Fitting a nanobody to a Suppressor of fused-like protein

How does a binder grip a surface that is partly oily, partly charged and partly bare backbone? This site, on a Suppressor of fused-like domain-containing protein from Kineococcus, is built mostly from loops, where nonpolar side chains lie near acidic ones and glycines leave the main chain exposed. A binder has to cover the nonpolar parts without depriving the polar groups of hydrogen-bond partners.

Target sequence: MSSEAPPPTDAEVRMARFVGEQLVPDGRPEIEEHLNRDGTRSLDVLTARDAPAAGFTSVSTLTLHRAPNRVDGSDVRVELVTVLGGVEPRLATGLLVASAFAAVGEAWPLRPGTVFPGVVADLLGGRTEHLLLTAPGTFPRLARYRLEADEFQGGTEVRWLQAVPLHEGERRFLLDRGLDALETRLAEAEVEFHDVGRDPLPL

Starting nanobody: QVQLVESGGGLVQAGGSLRLSCAASGITVSKSSMAWYRQDPGKQRALVARIFSSGSTNYDDSVKGRFTISRDNAKNTVHLQMNSLKPEDTAVYYCNAFKIIKLGEYWGQGTQVTVSS

Co-folded model of the target and the binder:
């Protein structure tokens, strides 16, 4: 028998509507439930095709916040978002889903600077190999959201982290020089982070 | 100031070919998502072809196999090679540049393509 997730609360429905408005203000996103491999965990995911422009896919998790996320002794509730160009929508969705389930299953702390090793190479075959979590620069209103209290929980702050494809050399630079240094170099070069096939930053 | 200037449009018989060019200034085509869109009278602009900074491409199904998007990084130009043209390819074609950082989008003035039967 498969695990059954609770239905969304009214607060979660309002949050999902807000996410849709940020990702695809003039369109209709798709929301689907995804199960992990053994069916014991569930994740609701919003997929926006042709967003922010034709040929791109934007994807956000909607129920990852239900899992605890311990960062330096505090419980910081998060969701993930990504934007990919020229990738089949199902593959873009699958990349974010696989990353979220891996993190929950291994209890990885999710914060800016977290890396999912190898997931881009394994799932998409792109020249970039990894995913990096960073602040949601493409969707700045997702930086934080107040999930209102309901009859089952007392309210919490949810923060989005944006997942971007990363080269191995950039991962090494991150480990050596830190996230701020890497983000400065990426911004200066105007890196097209949606592109899994992009050239590596010359470091 | 970003400026995109299209050229190469015109009148051509069905089955013929045209090559559209987009000269860019104020933006580097090799570091941008460049595209060609078309607009039919009374309709919204629709994607025809996109080339990403990596060189990967994406085409509308109606033009796959007939049109090729390419770029010349040294000249900072983007091209659309249009082969086996049909009357339904008649439209105004626009060059588009998109930078996902800051969601910057830029358009040319458009060039008319007319395919006679």
């Amino acid at each position: 028998m498969s695990s059954e997730a609770p239905p969304p609360t009214d607060a979660e429905v309002r949050m999902a509507r807000f996410v849709g408005e940020q990702l695809v203000p003039d369109g209709r996103p798709e929301i689907e439930e995804h199960l992990n491999r053994d069916g014991t965990r569930s994740l609701d995911v919003l997929t926006a095709r042709d967003a922010p422009a034709a040929g791109f896919t934007s994807v956000s998790t909607l129920t990852l916040h239900r899992a605890p996320n311990r960062v330096d002794g505090s419980d910081v509730r998060v969701e993930l978002v990504t934007v990919l160009g020229g990738v089949e929508p199902r593959l873009a969705t699958g990349l974010l889903v696989a990353s979220a389930f891996a993190a929950v299953g291994e209890a990885w702390p999710l914060r800016p600077g977290t890396v999912f090793p190898g997931v881009v190479a394994d799932l998409l075959g792109g020249r970039t190999e990894h995913l990096l979590l960073t602040a949601p620069g493409t969707f700045p209103r997702l930086a934080r959201y107040r999930l209102e209290a309901d009859e089952f929980q007392g309210g919490t702050e949810v923060r989005w982290l944006q997942a971007v494809p990363l080269h191995e050399g950039e991962r090494r630079f991150l480990l050596d020089r830190g996230l701020d240094a890497l983000e400065t170099r990426l911004a200066e070069a105007e890196v097209e982070f949606h592109d899994v096939g992009r050239d590596p930053l010359p470091l | 100031q970003v400026q995109l200037v299209e050229s190469g449009g015109g009148l051509v018989q069905a089955g013929g070919s045209l090559r559209l060019s987009c000269a860019a200034s104020g933006i580097t085509v090799s570091k941008s998502s460049m595209a060609w869109y078309r607009q039919d009278p009374g309709k919204q602009r629709a994607l025809v072809a996109r080339i990403f900074s990596s060189g990967s491409t994406n085409y509308d199904d109606s033009v796959k196999g007939r049109f090729t998007i390419s770029r010349d990084n040294a000249k900072n130009t983007v091209h659309l090679q249009m082969n086996s043209l049909k009357p339904e390819d008649t439209a105004v074609y626009y060059c588009n540049a998109f930078k996902i950082i800051k969601l910057g989008e830029y358009w040319g003035q458009g060039t008319q393509v007319t395919v006679s039967s």

Residues are numbered sequentially along each chain, without an antibody numbering scheme. Every structure and outcome here is a computed prediction, and none comes from a laboratory measurement.

At the start, the binder's CDR2 loop and framework Leu47 meet the target around Ala54, Phe56, Gly86 and Asp195. CDR3 covers target Pro52, Phe56, Val83 and the stretch from Glu190 to His194. Each trial is compared with the working design, the best one found up to that point.

Trial 1. What does K31W do in CDR1?

Result: It ranks worse. Binder Lys31 only grazes target Glu192, yet with tryptophan there the calculation finds no reliable placement for the nanobody. A rigid ring may suit this acidic edge less well than a flexible, positive side chain. The working design is unchanged.

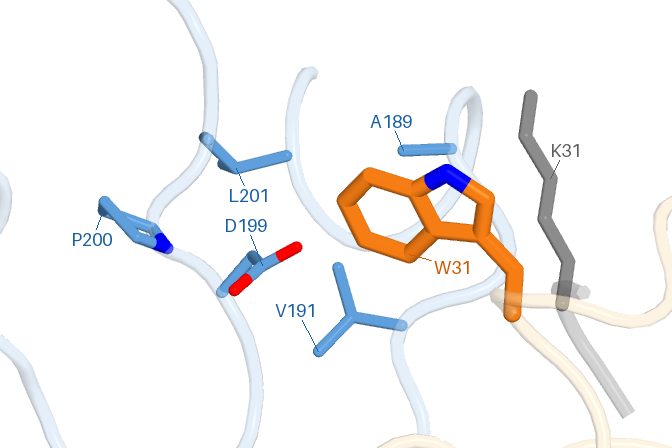
K31W near target Ala189, Val191, Asp199, Pro200 and Leu201, with the old side chain gray, the new one orange and target residues blue. Each close-up shows one of several predicted models, with close polar atoms joined by dashes; the text follows the consensus of the predictions, so the two can differ.

Trial 2. How does I100V, one carbon shorter, fare in CDR3?

Result: The calculation favors it. Binder Ile100 lies against target Pro52, Phe56, Val83, Glu192, Phe193 and His194. Valine keeps Phe56, Val83 and His194, and now meets Thr138 and hydrogen-bonds to it through its own backbone. Binder Leu103 also reaches Thr138, while binder Phe52 leaves His194. The smaller side chain probably lets the loop settle closer to Thr138. I100V joins the working design.

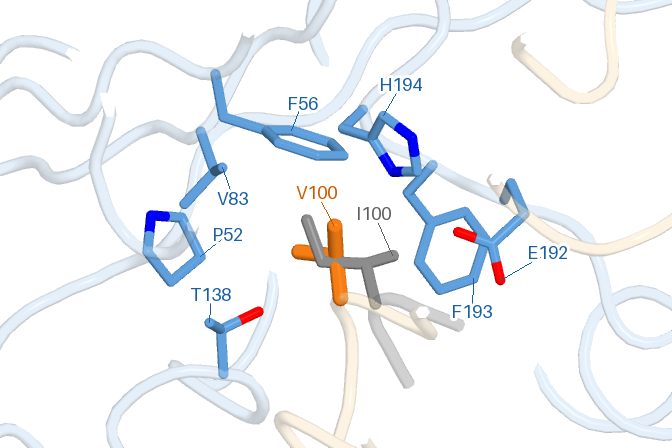
I100V among target Pro52, Phe56, Val83, Thr138 and His194.

Trial 3. What happens with L103Y, further along CDR3?

Result: This replacement is disfavored, and leucine stays. Binder Leu103 rests on target Pro52 and Thr138, whereas tyrosine makes no lasting contact. New contacts elsewhere, binder Phe52 with target Gly55 and a salt bridge from binder Lys99 to target Glu190, do not compensate. The long, flat ring seems unable to sit where leucine does.

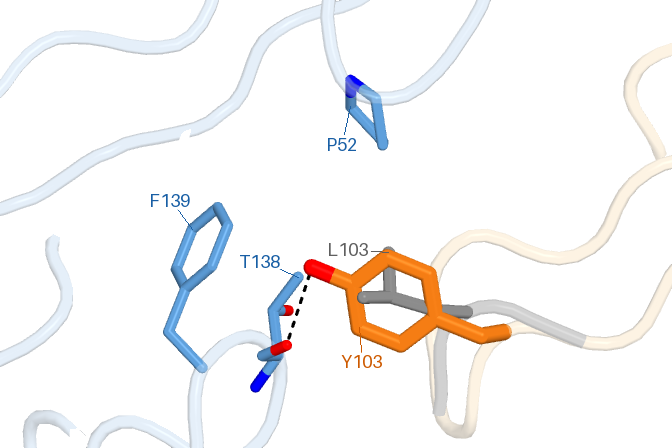
L103Y beside target Pro52, Thr138 and Phe139.

Trial 4. How does S53W affect CDR2?

Result: The variant ranks worse and is set aside. Binder Ser53 touches target Glu192 and hydrogen-bonds to Asp195. Tryptophan spreads across Val191, Glu192 and Arg198 but bonds to Asp195 only through its backbone. A hydroxyl paired with a carboxylate appears to be worth more here than a broader contact.

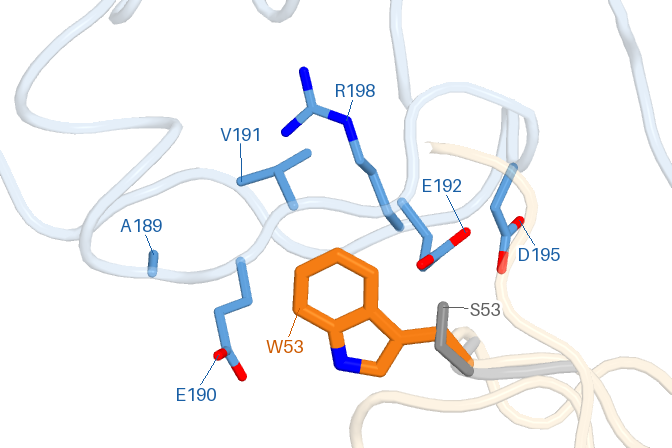
S53W with target Val191, Glu192, Asp195 and Arg198.

Trial 5. What comes of making F52Y and I101T together?

Result: The pair ranks better, and both replacements are carried forward. Binder Tyr52 keeps phenylalanine's contacts with target Phe56, Gly85 and Gly86, and adds hydrogen bonds to the backbone of Gly55 and Gly86. Binder Ile101 lies on target Phe193, while threonine only brushes Gly137, Thr138, Phe193 and His194. The salt bridge from binder Lys99 to target Glu192 is lost. Tyrosine's new bonds are a plausible source of the gain, but the two effects cannot be separated.

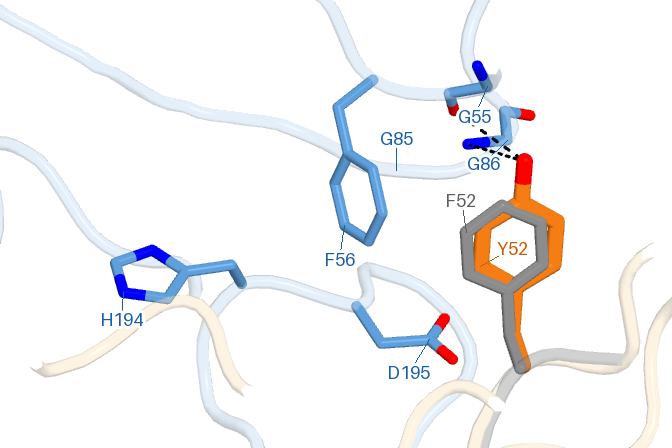
F52Y beside target Gly55, Phe56, Gly85 and Gly86.

Trial 6. How do F98W and V100L fare as a pair?

Result: They are strongly disfavored, and neither is kept. In the working design, binder Phe98 covers target Pro52, Ala53 and Phe56. Binder Val100 sits against target Phe56, Val83 and His194, with its backbone bonded to Thr138 and Glu192. The variant has no dependable predicted arrangement. Enlarging both residues may crowd target Phe56, though either could be responsible alone.

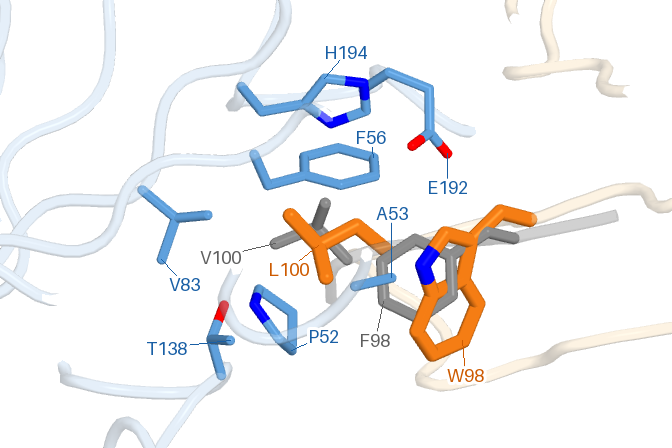
F98W and V100L around target Pro52, Ala53, Phe56, Val83 and His194.

Trial 7. What is the effect of S33K with Y52I?

Result: This combination ranks far worse and is dropped. Binder Ser33 and Tyr52 both touch target Phe56, and after the change the nanobody cannot be placed with confidence. Isoleucine lacks the hydroxyl that bonds to the target's glycines, and lysine brings length and charge to a spot that held a small residue. Either or both may be the cause.

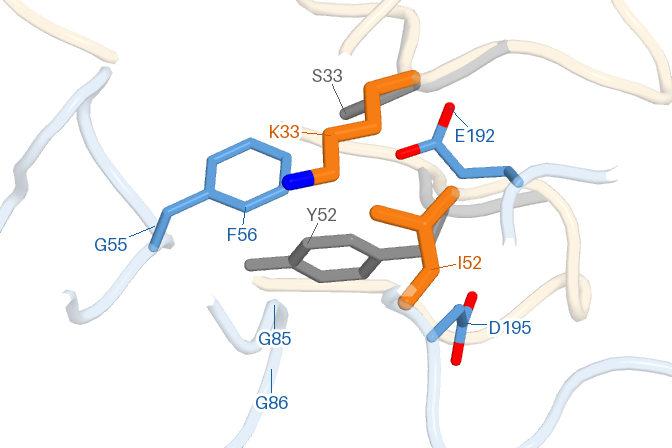
S33K and Y52I, overlaid on the working design's pose, near target Gly55, Phe56, Gly86, Glu192 and Asp195.

Trial 8. What does Y52L do by itself?

Result: The calculation disfavors it, so tyrosine remains. Leucine touches target Phe56, Gly85 and Asp195, but the hydrogen bonds to Gly55 and Gly86 disappear. Binder Ser33 also loses target Phe56, although binder Lys99 regains its salt bridge to target Glu192. This suggests that tyrosine's ring and polar tip do a job that nonpolar bulk alone cannot.

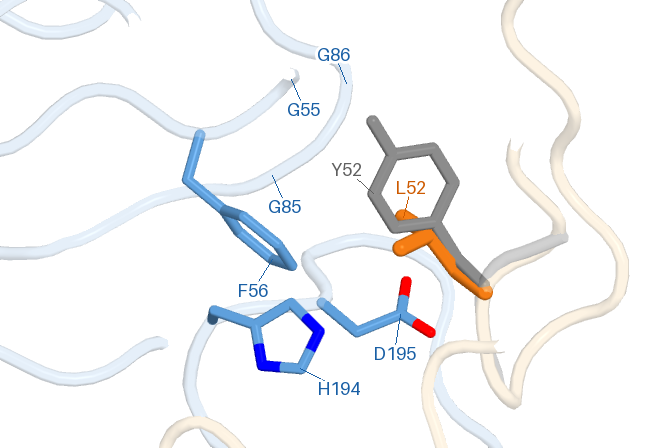
Y52L with target Gly55, Phe56, Gly85, Gly86 and Asp195.

Trial 9. How does S53H compare with the working design?

Result: Histidine ranks worse and is not adopted. Binder Ser53 bonds to target Asp195 through both side chain and backbone, while histidine keeps the backbone bond and merely leans on the aspartate. The salt bridge between binder Lys99 and target Glu192 returns without rescuing the variant. As with tryptophan, the likely cost is the lost hydroxyl bond.

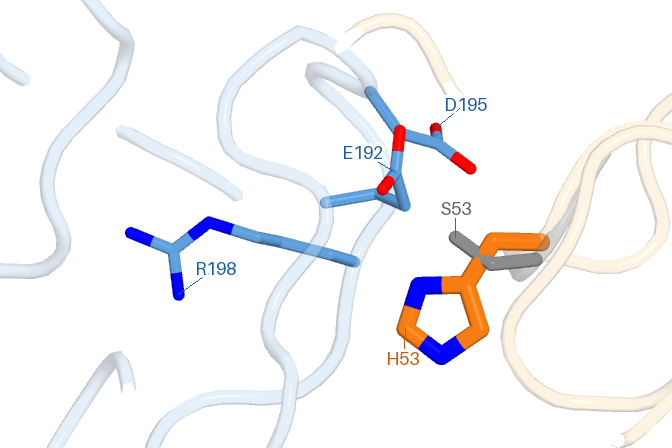
S53H near target Glu192, Asp195 and Arg198.

Trial 10. What follows from pairing F98L with L103A?

Result: The ranking is about level, and the working design stands. Binder Leu98 holds target Phe56 but gives up Pro52 and Ala53. Binder Ala103 leaves Pro52 and only skims Thr138. Meanwhile, binder Thr101 gains hydrogen bonds to the backbone of target Val191 and, through its own backbone, to Glu192. These may offset the lost nonpolar contact.

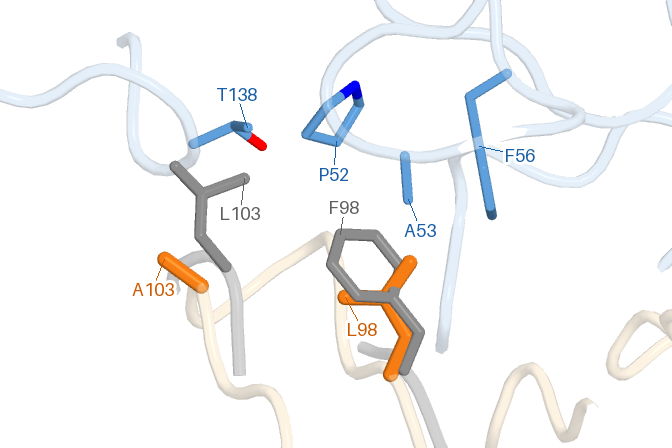
F98L and L103A with target Pro52, Ala53, Phe56 and Thr138.

Trial 11. How does V100F fare?

Result: It is heavily disfavored, and valine stays. Binder Val100 nestles among target Phe56, Val83 and His194, but phenylalanine yields no trustworthy model of the complex. Since valine also outranks isoleucine, the space is probably too tight for a ring, which could push the loop's backbone away from target Thr138 and Glu192.

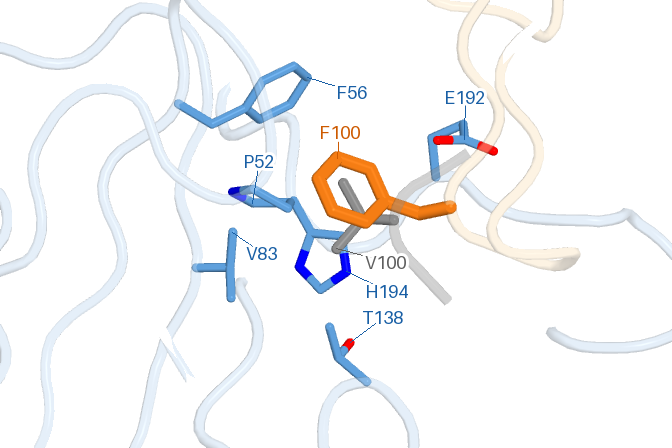
V100F among target Phe56, Val83, Thr138, Glu192 and His194.

Trial 12. What do T28V and V100P do together?

Result: The calculation has no real preference, and neither is carried forward. Binder position 28 makes no persistent contact as threonine or valine. Binder Pro100 keeps target Phe56, His194 and the backbone bond to Thr138. It loses Val83 and, having no amide hydrogen, touches Glu192 without bonding to it. Binder Thr101 adds backbone bonds to target Thr138 and Glu192, and binder Lys99 forms a salt bridge with that glutamate. A compact residue seems tolerated at position 100, perhaps because its neighbors compensate.

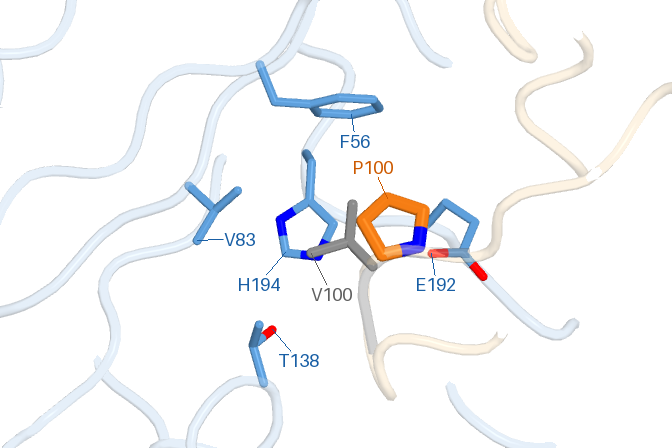
V100P among target Phe56, Val83, Thr138, Glu192 and His194.

Trial 13. What does the added hydroxyl of F98Y change?

Result: The design ranks worse, and Phe98 is retained. Tyrosine still touches target Pro52 and Ala53 but loses Phe56, as does binder Ser33. Binder Thr101 gains a contact with target Glu192. The hydroxyl forms no hydrogen bond to the target and may displace the ring from this nonpolar patch.

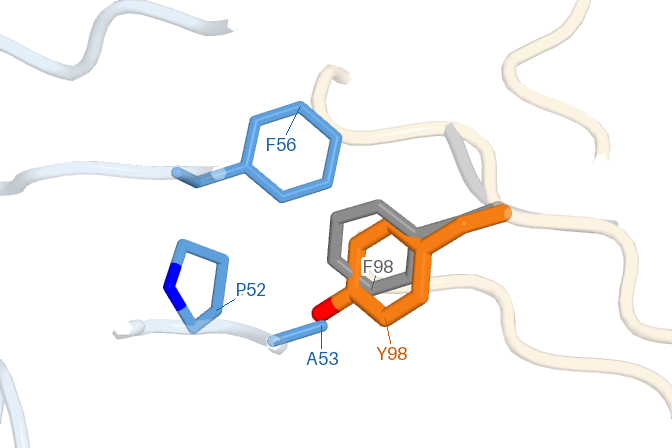
F98Y beside target Pro52, Ala53 and Phe56.

Trial 14. How does S56K fare alongside F98L?

Result: The pair ranks far better, and both enter the working design. Binder Ser56 has no regular partner, whereas lysine reaches the backbone of target Gly86 and hydrogen-bonds to it. Binder Leu98 again keeps only target Phe56. Binder Thr101 gains bonds to the backbones of target Thr138 and Val191, binder Lys31 meets target Glu190, and binder Leu103 leaves Thr138. Lysine's amino group suits an exposed carbonyl, and leucine may give CDR3 room to shift, but neither replacement is tested alone.

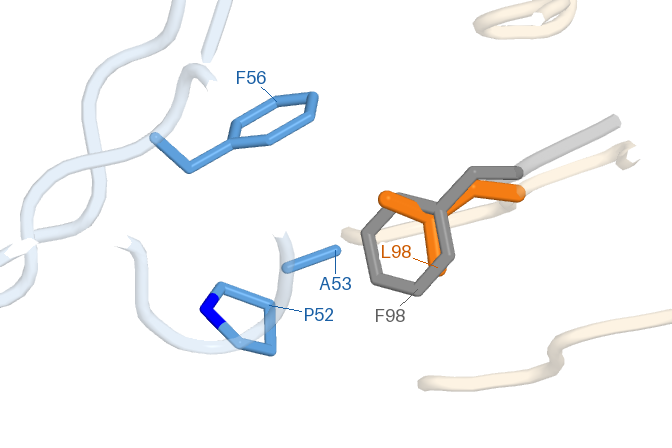
F98L beside target Pro52, Ala53 and Phe56.

Trial 15. What does N58L do at the edge of CDR2?

Result: It is favored by the calculation and is kept. Asparagine and leucine both make only glancing contact with target Gly55. Elsewhere, binder Thr101 gains a backbone bond to target Thr138, and binder Ser53 loses its backbone bond to target Asp195. The contacts do not clearly explain the improvement.

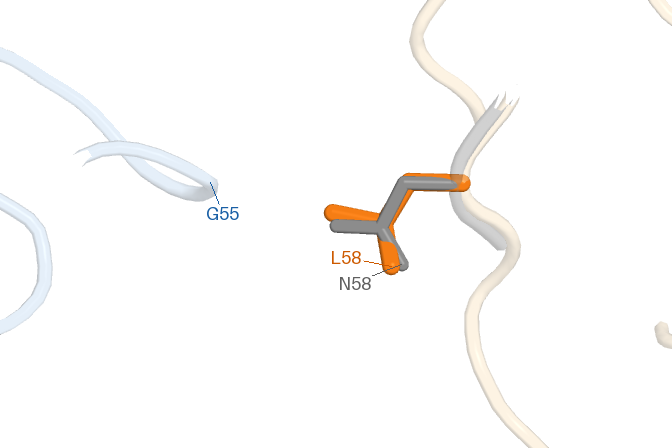
N58L next to target Gly55.

The best design overall carries F52Y, S56K, N58L, F98L, I100V and I101T. It ranks far better than the starting nanobody, and its interface is predicted with confidence.

Final nanobody: QVQLVESGGGLVQAGGSLRLSCAASGITVSKSSMAWYRQDPGKQRALVARIYSSGKTLYDDSVKGRFTISRDNAKNTVHLQMNSLKPEDTAVYYCNALKVTKLGEYWGQGTQVTVSS

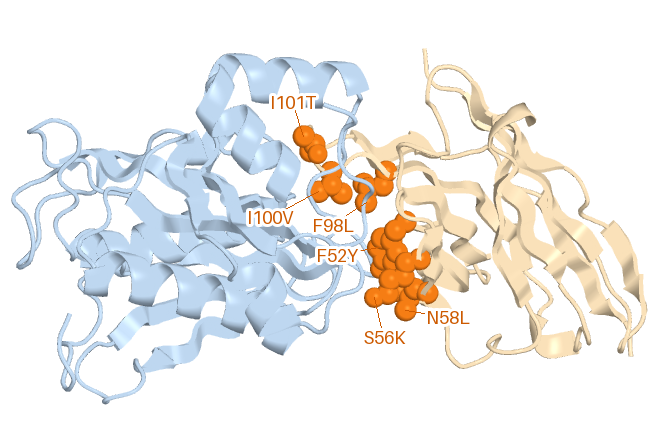
The whole final complex, with the target pale blue, the binder pale orange and side chains that differ from the start as orange spheres.

What does this target want from a binder? The predictions favor closely fitted nonpolar contact around target Phe56, with a compact residue such as valine at binder position 100 and leucine or phenylalanine at 98. Binder Ser33 and Arg50 also touch that ring, Arg50 and Leu47 hold target Ala54, and Leu103 covers target Pro52.

Around this center, they favor hydrogen bonds. Binder Tyr52 and Lys56 address the exposed backbone at target Gly86, with tyrosine also reaching Gly55. The small hydroxyls of binder Ser53 and Ser54 pair with target Asp195, and binder Thr101 links target Thr138 to the stretch from Val191 to Phe193. Lys56, Leu98 and Thr101 arrive in paired replacements, so their individual worth is uncertain, while leucine is preferred to asparagine at binder position 58 for no clear reason.

The predictions argue against losing tyrosine at binder position 52, and against tryptophan at 31, tryptophan or histidine at 53, tyrosine at 98 or 103, and phenylalanine at 100.